User: An arginine on a loop of Clostridium pyruvate kinase meets two glutamates and a phenylalanine from a 93-residue helical minibinder.

The target sequence is: MLTIATIGPKVRTRQDIKRIIGEGANSIRINFSHCDYDNVGEIIKYIKGSFPKISIIGDIQGHKVRVGRCFDKVIKVTNDNIIYFCSEDRYSDILEFWQHRNELLVPLNIEEQDLLECSVKTVFMKDGSMEFEVLSKQSGILQCRTVCGGVIRAEKGCNLPGLNRKSKEVNKKDFKDIKFCIDSKVDIIVYSYVYDEKDIDNFIGVVKELNKEQKYNPRLWAKIETEKAINNIKLISSKVDGVVLGRGDLLPETNIYKMALYQHNFIRAMKNSSKDVIIATHVLDSLKEEEKPTVNEMNDIFYCIGGGVSGFMLTGETSVGRDPVNAIRVLKRATEFYSKVFKKS

The starting binder is: MQEYKDKIEKAKELALKARREGNSEQYAKYLKELLDYAYFLASLIELKAESLERKGGADPEKIIELFRKVKELKDLADRSMKEAEKIEREINS

Co-folded model of the target and the binder:
């Protein structure tokens, strides 16, 4: 059973790595959203030299929708406020015009063509807790009414259900991160925010282009965190060595009532597969701040193991949680105990 | 958090000293420490701000203040990284 720990502010030194491996982590995940290549390179060398059986996972950011990094404000919007969304490529060119109108323009990391062609009716932010109704679209700019307000800032996560974007080439940042993974000989490369099989074809193409060494063959995983990816799970999984259910991002892409159904369908579709099947996010959230897991978290882990999953990926529980060692200990004990129960039945 | 605020201020002081002394290797070293500490503190503050948003009931102005601090620290980290890369190119040329 894979027990995956994510490095971050709370797991960053050689001693931190040694401690979580000693408690039962058998895989270390690097999230390239917040990566210093020099530090990560030193950690990879340490793990390879000192713990050669530990799998190293490079998690590539993919095409997740966010408020553009170029957004220069931190501002609260309230219900009924009118705001505008544009592609970040247009933001600097048209920003002055919006400033003269005293109207808020917010860039998204979406290509202008995708906005021109979309029929999106709603923009969500912050895992769906902020909501903007599209009133009109003119020249790829979405005029929205604020339904549920909040704070808008650069890089804030967004979800646009029904965004039918075209398959995209691997962007420059992801290409650089994949190259680093290959040069460092990580064991597994994960491509995140997958919509369909063409996203996977593009990812595989880049890996093949960059990997000229015949002895080195990383395993490739797809992170399933959109409704379109869930509905295409069999085709996507046929092209990769494993799949990761990203429950944290799947929620705002769908809704709370569908989450259990989509997880059930994912687990059933992947049952008896030779592929790696991983559950990520909301695994042991309570352990970010508390010492003991909840009964509901234990029930969830038990259900997933009974469905034949290959392992669990801790994210914030280890990268930023108060006690990463305890999070791994609890996960390891639960997975060992429940795995024996199903093996004997 | 205060520990990392102190580390950032100390790294700034040491970077300025190394710059005044013309010690390019130490200057680049302290810029990288500054980058690391600023990025780490930004991550902690971002987690706190997101937690407060999720719970609700927190003063919106406090949440805005925290996210503005995150942006300040990320900007500091970006500037420190660019300067360190410039200095390293000069050393290695």
């Amino acid at each position: 059973m894979l027990t995956i720990a994510t490095i971050g502010p709370k797991v960053r030194t050689r001693q931190d790595i040694k401690r979580i491996i000693g408690e039962g982590a058998n895989s270390i995940r690097i999230n390239f959203s917040h990566c210093d290549y020099d530090n990560v390179g030193e950690i990879i060398k340490y793990i390879k030299g000192s713990f050669p059986k530990i799998s190293i996972i490079g998690d590539i950011q993919g095409h997740k929708v966010r408020v553009g990094r170029c957004f220069d404000k931190v501002i609260k919007v309230t219900n009924d406020n009118i705001i505008y969304f544009c592609s970040e490529d247009r933001y600097s060119d048209i920003l002055e015009f919006w400033q003269h109108r005293n109207e808020l323009l917010v860039p998204l990391n979406i290509e202008e063509q995708d906005l021109l062609e979309c029929s999106v009716k709603t923009v969500f932010m912050k895992d769906g807790s902020m909501e903007f109704e599209v009133l009109s679209k003119q020249s790829g700019i979405l005029q929205c009414r604020t339904v549920c307000g909040g704070v808008i800032r650069a890089e804030k996560g967004c979800n646009l259900p029904g965004l039918n974007r075209k398959s995209k080439e691997v962007n420059k940042k992801d290409f650089k991160d994949i190259k680093f993974c290959i040069d460092s000989k990580v064991d597994i490369i994960v491509y995140s925010y997958v919509y369909d099989e063409k996203d996977i074809d593009n990812f595989i193409g880049v890996v093949k282009e960059l990997n000229k060494e015949q002895k080195y063959n990383p395993r490739l995983w797809a992170k399933i965190e959109t409704e379109k990816a869930i509905n295409n799970i069999k085709l996507i999984s046929s092209k990769v060595d494993g799949v990761v259910l990203g429950r944290g991002d799947l929620l705002p892409e769908t809704n709370i009532y569908k989450m259990a159904l989509y997880q059930h369908n994912f687990i059933r579709a992947m049952k008896n597969s030779s592929k790696d099947v991983i559950i990520a996010t909301h695994v042991l959230d309570s352990l970010k701040e508390e010492e003991k897991p909840t009964v509901n978290e234990m029930n969830d882990i038990f259900y997933c193991i009974g469905g034949g999953v290959s392992g669990f990926m801790l994210t914030g529980e280890t990268s930023v949680g108060r006690d990463p060692v305890n999070a791994i200990r609890v996960l390891k004990r639960a997975t060992e105990f429940y795995s024996k129960v199903f093996k004997k039945s | 958090m205060q520990e990392y605020k102190d580390k950032i201020e100390k790294a700034k002081e040491l970077a300025l000293k190394a710059r005044r002394e013309g010690n390019s290797e130490q200057y680049a070293k302290y810029l990288k420490e500054l980058l690391d500490y600023a990025y780490f503190l930004a991550s902690l503050i971002e987690l706190k701000a997101e937690s407060l948003e999720r719970k609700g009931g927190a003063d919106p102005e406090k949440i805005i203040e925290l996210f503005r601090k995150v942006k300040e620290l990320k900007d500091l980290a970006d500037r420190s990284m660019k300067e360190a890369e410039k200095i390293e190119r000069e050393i290695n040329s």

How do they fit together?

Reply: That arginine is target Arg153. It forms salt bridges with Glu46 and Glu50 on the binder's helix 2, while Phe67 on helix 3 lies against it and target Val74. Every structure and binding effect here comes from a computational prediction, not a measurement.

User: After R68Y, how well does this binder bind?

Reply: It is predicted to bind about as well as before. Arg68, on binder helix 3, rests against target Val74 and hydrogen bonds to its backbone. Tyrosine does both too, which suggests that the positive charge is dispensable. The starting binder remains the working design.

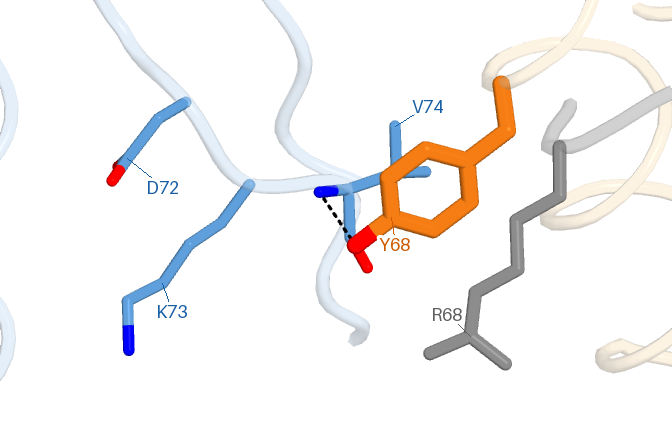
R68Y is shown with the old side chain in gray, the new one in orange, and target Asp72, Lys73 and Val74 in blue. Here and below, any dashes link polar atoms that lie close in one sampled model; the text follows the consensus of the predictions, so the two can differ.

User: True or false: the F40Q/F67K variant and the working design bind about equally?

Reply: False; the variant is predicted to bind far worse and is set aside. Binder Phe40, on helix 2, only grazes target Arg12, whereas Phe67 lies against target Val74 and Arg153. The variant cannot be placed reliably. Trading a ring for a positive charge beside that arginine is a plausible cause, but neither change is isolated.

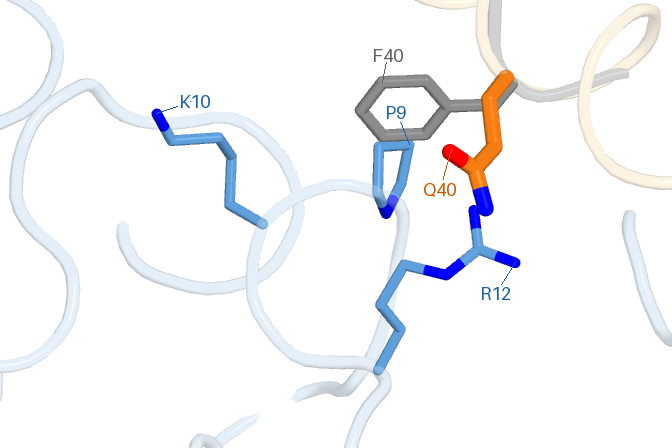
F40Q appears near target Pro9, Lys10 and Arg12, with the variant laid onto the working design's pose.

User: Is binding lost with A11I/F40E/A58K/I64K?

Reply: Yes, predicted binding declines sharply, so the working design stands. Binder Ala11 on helix 1 and Ala58 in a loop have no steady target contact, and Phe40 has little. Ile64, on helix 3, sits against target Val74 and Val151, a nonpolar patch likely to suit lysine poorly. With four changes and no dependable pose, that remains an inference.

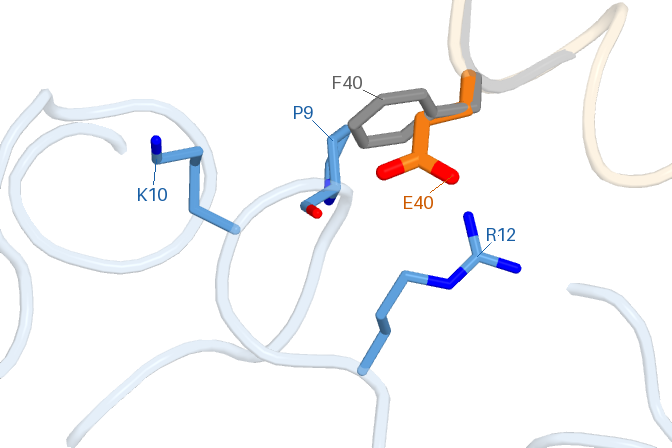
F40E is overlaid on the working design's pose beside target Pro9, Lys10 and Arg12.

User: Consider G22K/I64A. Does it raise, lower or preserve binding?

Reply: It lowers predicted binding and is not kept. Binder Gly22 is a loop residue with no regular target partner. Alanine at 64 may be too short to cover the two target valines, though the variant's placement is uncertain and G22K could contribute.

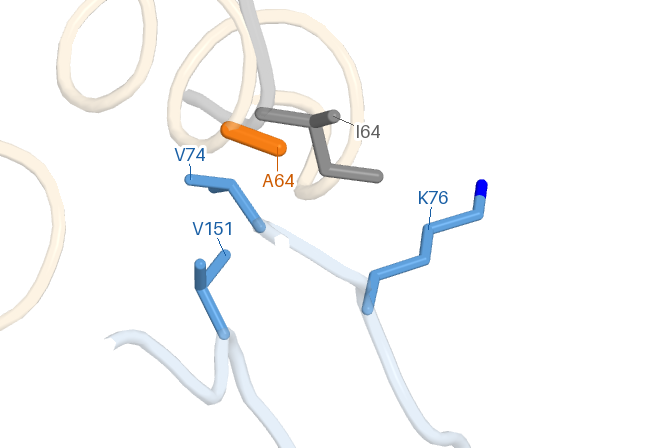
I64A is shown with target Val74, Lys76 and Val151.

User: Is the effect of E50N/F67L on affinity positive, negative or null?

Reply: Negative, by prediction, so neither change stays. Both original binder residues touch target Arg153. Asparagine lacks the charge for a salt bridge, and leucine lacks a flat aromatic face. Either could matter, but there is no trustworthy pose to check.

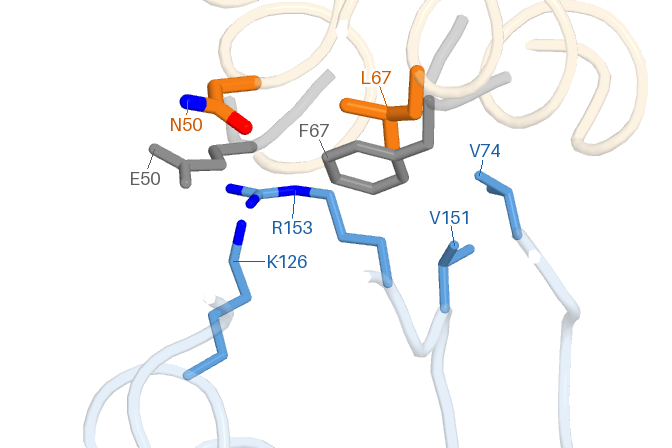
F67L and E50N are shown with target Val74, Lys126, Val151 and Arg153.

User: What does F40D/K82A do to binding?

Reply: It strengthens predicted binding, and this becomes the working design. Where phenylalanine only brushes target Arg12, binder Asp40 forms a salt bridge with it and touches target Pro9. Position 82, on helix 3, has no steady contact either way.

The pose also shifts. Binder Tyr4 meets target Pro9 and hydrogen bonds to its backbone, and binder Asp36 meets the target's own Asp36. Meanwhile, binder Ile64 leaves target Val151 and binder Arg68 loses its hydrogen bond. The gain may reflect this rearrangement as much as the new charge pair.

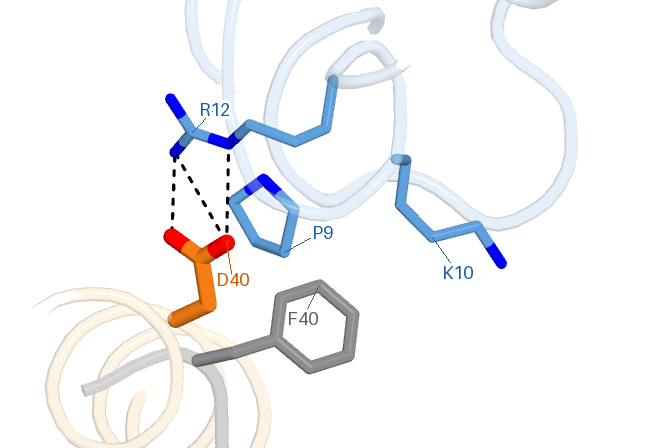
F40D is shown with target Pro9, Lys10 and Arg12.

User: How well does the binder do after D36L/Y39M?

Reply: It is predicted to bind better than before, and both helix 2 changes carry forward. Binder Asp36 sits against a like charge, target Asp36, while its leucine replacement contacts target Arg12 and Asn39. Methionine at 39 keeps tyrosine's contact with target His34. Relief of repulsion is a reasonable explanation, though methionine may also fit better.

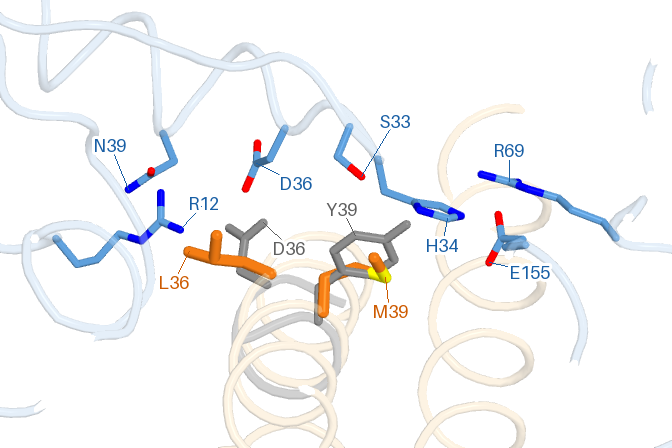
D36L and Y39M appear among target Arg12, Ser33, His34, Asp36, Asn39, Arg69 and Glu155.

User: Suppose I claim that L36D/M39Q/D40E/E85F binds about as well as the working design. True or false?

Reply: False; it is expected to bind far worse and is dropped. No reliable pose emerges. Binder Asp36 may restore the repulsion, Gln39 puts a polar group where methionine meets target His34, and Glu40 lengthens the acid paired with target Arg12. Binder Glu85, on helix 3, has no steady contact to lose. Their effects cannot be separated.

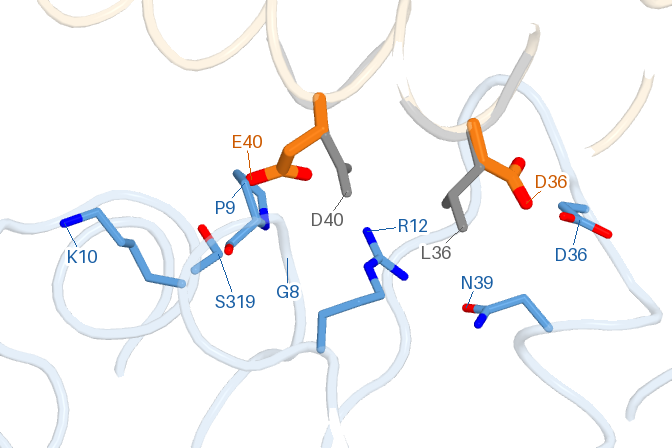
D40E and L36D are laid onto the working design's pose near target residues including Pro9, Arg12, Asp36 and Asn39.

User: Is binding lost with D40F/S43M/K71L/M81R?

Reply: No, the prediction is a gain, making this the working design. Binder Phe40 gives up the salt bridge but lies across target Gly8, Pro9 and Arg12. Nearby on helix 2, Met43 reaches target Pro9, His34 and Val320, where serine makes scant contact. On helix 3, Leu71 exchanges target Asp72 for Val74 and Arg153, while position 81 stays marginal.

Binder Glu3 and Tyr4 also engage target Arg12, although binder Leu36 leaves it and salt bridges to target Arg153 and Lys156 disappear. Broader nonpolar packing may outweigh these losses. Since favored variants both remove and restore Phe40, its value may depend on its neighbors and the pose.

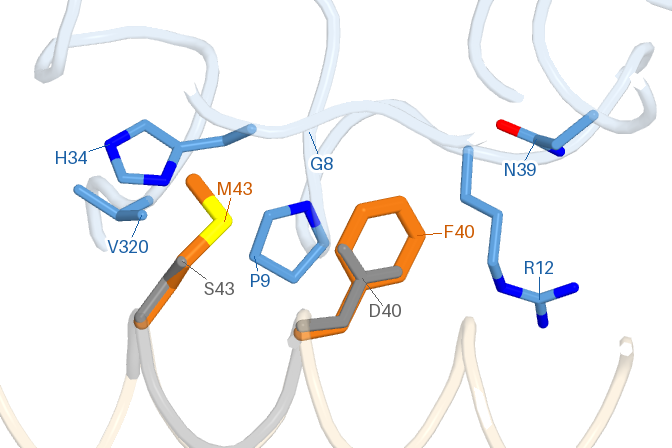
D40F and S43M are shown with target Gly8, Pro9, Arg12, His34, Asn39 and Val320.

User: Take M39Y/D78Q. Does it raise, lower or preserve binding?

Reply: It lowers computed binding, so the working design stays. Binder Met39 touches target His34 and Cys35, but the stiffer tyrosine finds no lasting contact. On helix 3, Gln78 still touches target Arg69 but lacks aspartate's salt bridge. Either loss could explain the decline.

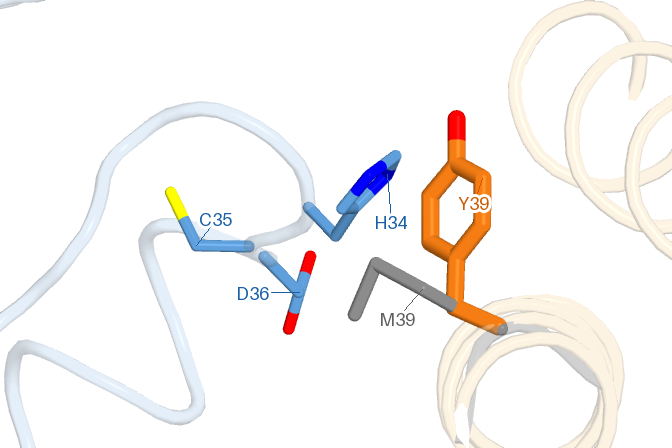
M39Y is shown with target His34, Cys35 and Asp36.

User: Is E46I/E50Q positive, negative or null for affinity?

Reply: Negative in the predictions, and it is not adopted. Binder Glu46 pairs with target Arg153, which isoleucine hardly reaches. Binder Glu50 currently pairs with target Lys126, while glutamine has no steady partner. Binder Glu53 gains a bridge to target Lys156, apparently too little to offset removing two acids from this basic patch.

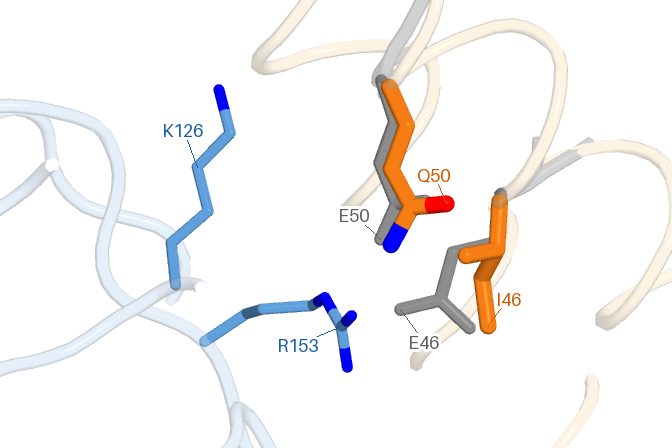
E46I and E50Q are shown with target Lys126 and Arg153.

User: What does L47A do to binding?

Reply: It strengthens modelled binding and joins the working design. On helix 2, alanine touches target Val320 just as leucine does. Elsewhere, binder Glu50 and Glu53 regain bridges to target Arg153 and Lys156, and binder Ile64 moves from target Lys76 to Val74. The smaller side chain may let the helix settle more favorably.

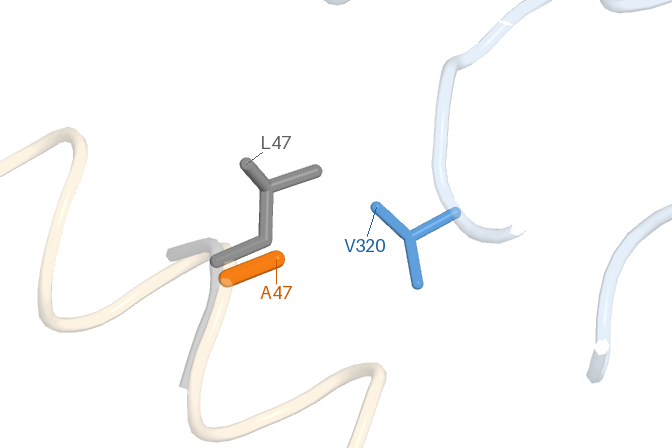
L47A is shown beside target Val320.

User: After L44D, how well does it bind?

Reply: It is expected to bind less well, so leucine stays. Binder Leu44, on helix 2, contacts target Pro9, Lys10 and Val320, whereas aspartate keeps only the proline. Binder Leu71 also loses target Val74. A short, charged side chain seems ill suited to this largely nonpolar contact, even with a lysine nearby.

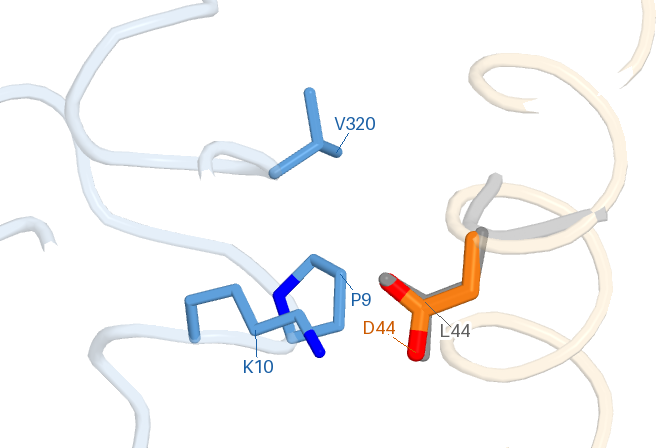
L44D is shown with target Pro9, Lys10 and Val320.

User: True or false: Y37S/F40I leaves binding about the same?

Reply: False; predicted binding is worse, and the variant is set aside. Serine at 37, on helix 2, loses tyrosine's faint contact with target Arg12. Binder Ile40 keeps target Pro9 and Arg12 but misses Gly8. Binder Tyr4 and Met43 also lose target Pro9 and Val320, respectively, so the original rings may support the surrounding packing.

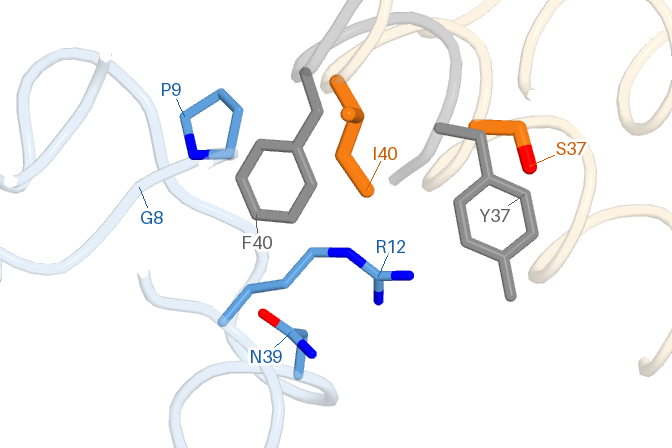
F40I and Y37S are shown with target Gly8, Pro9, Arg12 and Asn39.

User: Is binding lost with Y4W/K7D/F67W/K74H?

Reply: Yes, computed binding falls steeply, and none of these is kept. On helix 1, Trp4 retains packing but loses tyrosine's hydrogen bonds to target Pro9 and Arg12. On helix 3, Trp67 misses target Val74, and His74 loses lysine's bridge to target Glu155. Binder Glu50 also loses its bridge to target Arg153. Replacing the two lysines removes like charges near target Arg12 and Arg153, but the combined losses appear to dominate.

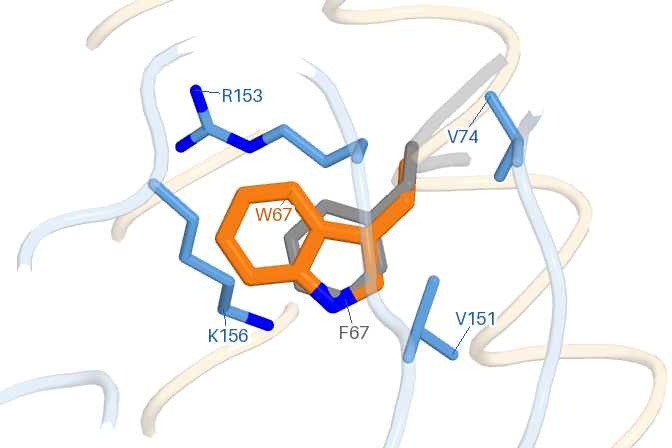
F67W is shown with target Val74, Val151, Arg153 and Lys156.

User: Consider E46D/K55I. Is binding raised, lowered or preserved?

Reply: Preserved, according to the prediction, and the working design is unchanged. The shorter binder Asp46 still pairs with target Arg153. Also on helix 2, Ile55 gives up lysine's salt bridge with target Glu289, suggesting that this pair contributes little.

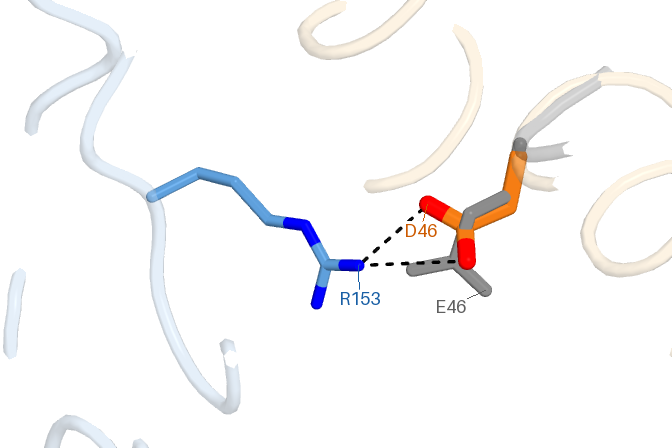
E46D is shown beside target Arg153.

User: Is the effect of E3T/S51M/F67K/R68M positive, negative or null?

Reply: Strongly negative for predicted affinity, so it is dropped. Binder Lys67 loses phenylalanine's packing and sits near the like charge of target Lys126. Binder Thr3 loses the bridge to target Arg12, Met51 touches target Glu289 without serine's hydrogen bond, and Met68 leaves target Val74. Bridges from binder Glu50 and Glu53 vanish too. F67K is a plausible contributor, but it is not isolated.

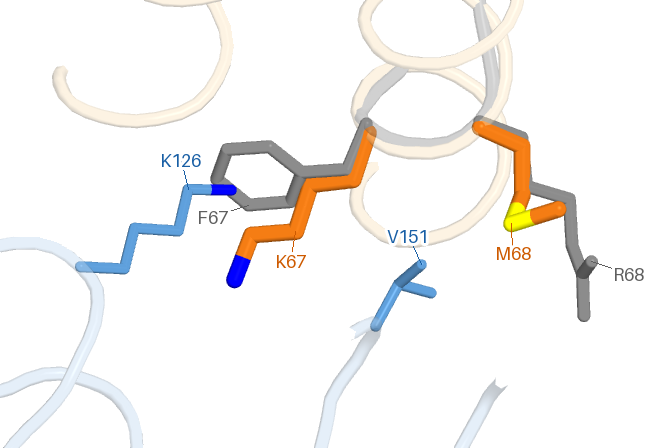
F67K and R68M appear near target Lys126 and Val151, with the old binder laid onto the new pose.

User: Which design comes out best overall?

Reply: The one carrying D36L/Y39M/S43M/L47A/K71L/M81R/K82A, with phenylalanine back at 40. It is predicted to bind far better than the start, with a confidently modelled interface.

Its sequence is: MQEYKDKIEKAKELALKARREGNSEQYAKYLKELLLYAMFLAMLIEAKAESLERKGGADPEKIIELFRKVLELKDLADRSRAEAEKIEREINS

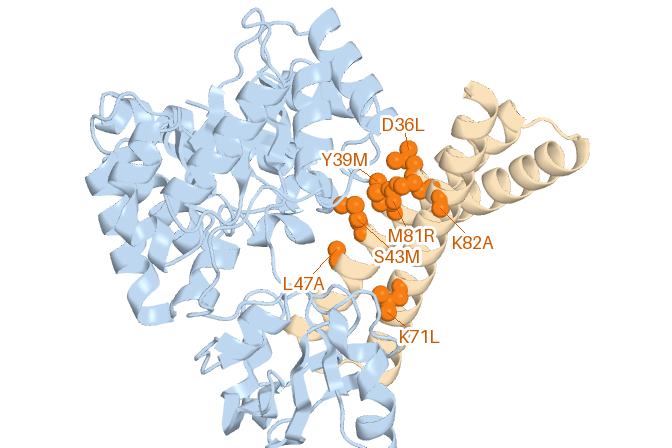
The whole complex shows the target in pale blue and the binder in pale orange, with side chains that differ from the start as orange spheres.

User: What does this target want from a binder?

Reply: The predictions favor two packed patches bordered by complementary charges. Around target Pro9, His34 and Val320, they favor nonpolar binder residues Met39, Phe40, Met43 and Leu44, with a small alanine at 47 and an uncharged leucine at 36. Binder Tyr4 adds hydrogen bonds, and Glu3 pairs with target Arg12.

Around target Val74, Val151 and Arg153, they favor binder Phe67 flanked by Ile64 and Leu71. Acids at binder positions 46, 50, 53 and 78 match target Arg153, Lys156 and Arg69, while positions 55 and 68 look more tolerant.

The predictions disfavor aspartate at binder position 44, along with variants that put an acid at 36, neutralize 46 and 50, shrink or charge 64, or replace Phe67. The preferences at 44 and 47 rest on single changes; the others are inferred from contacts and grouped changes.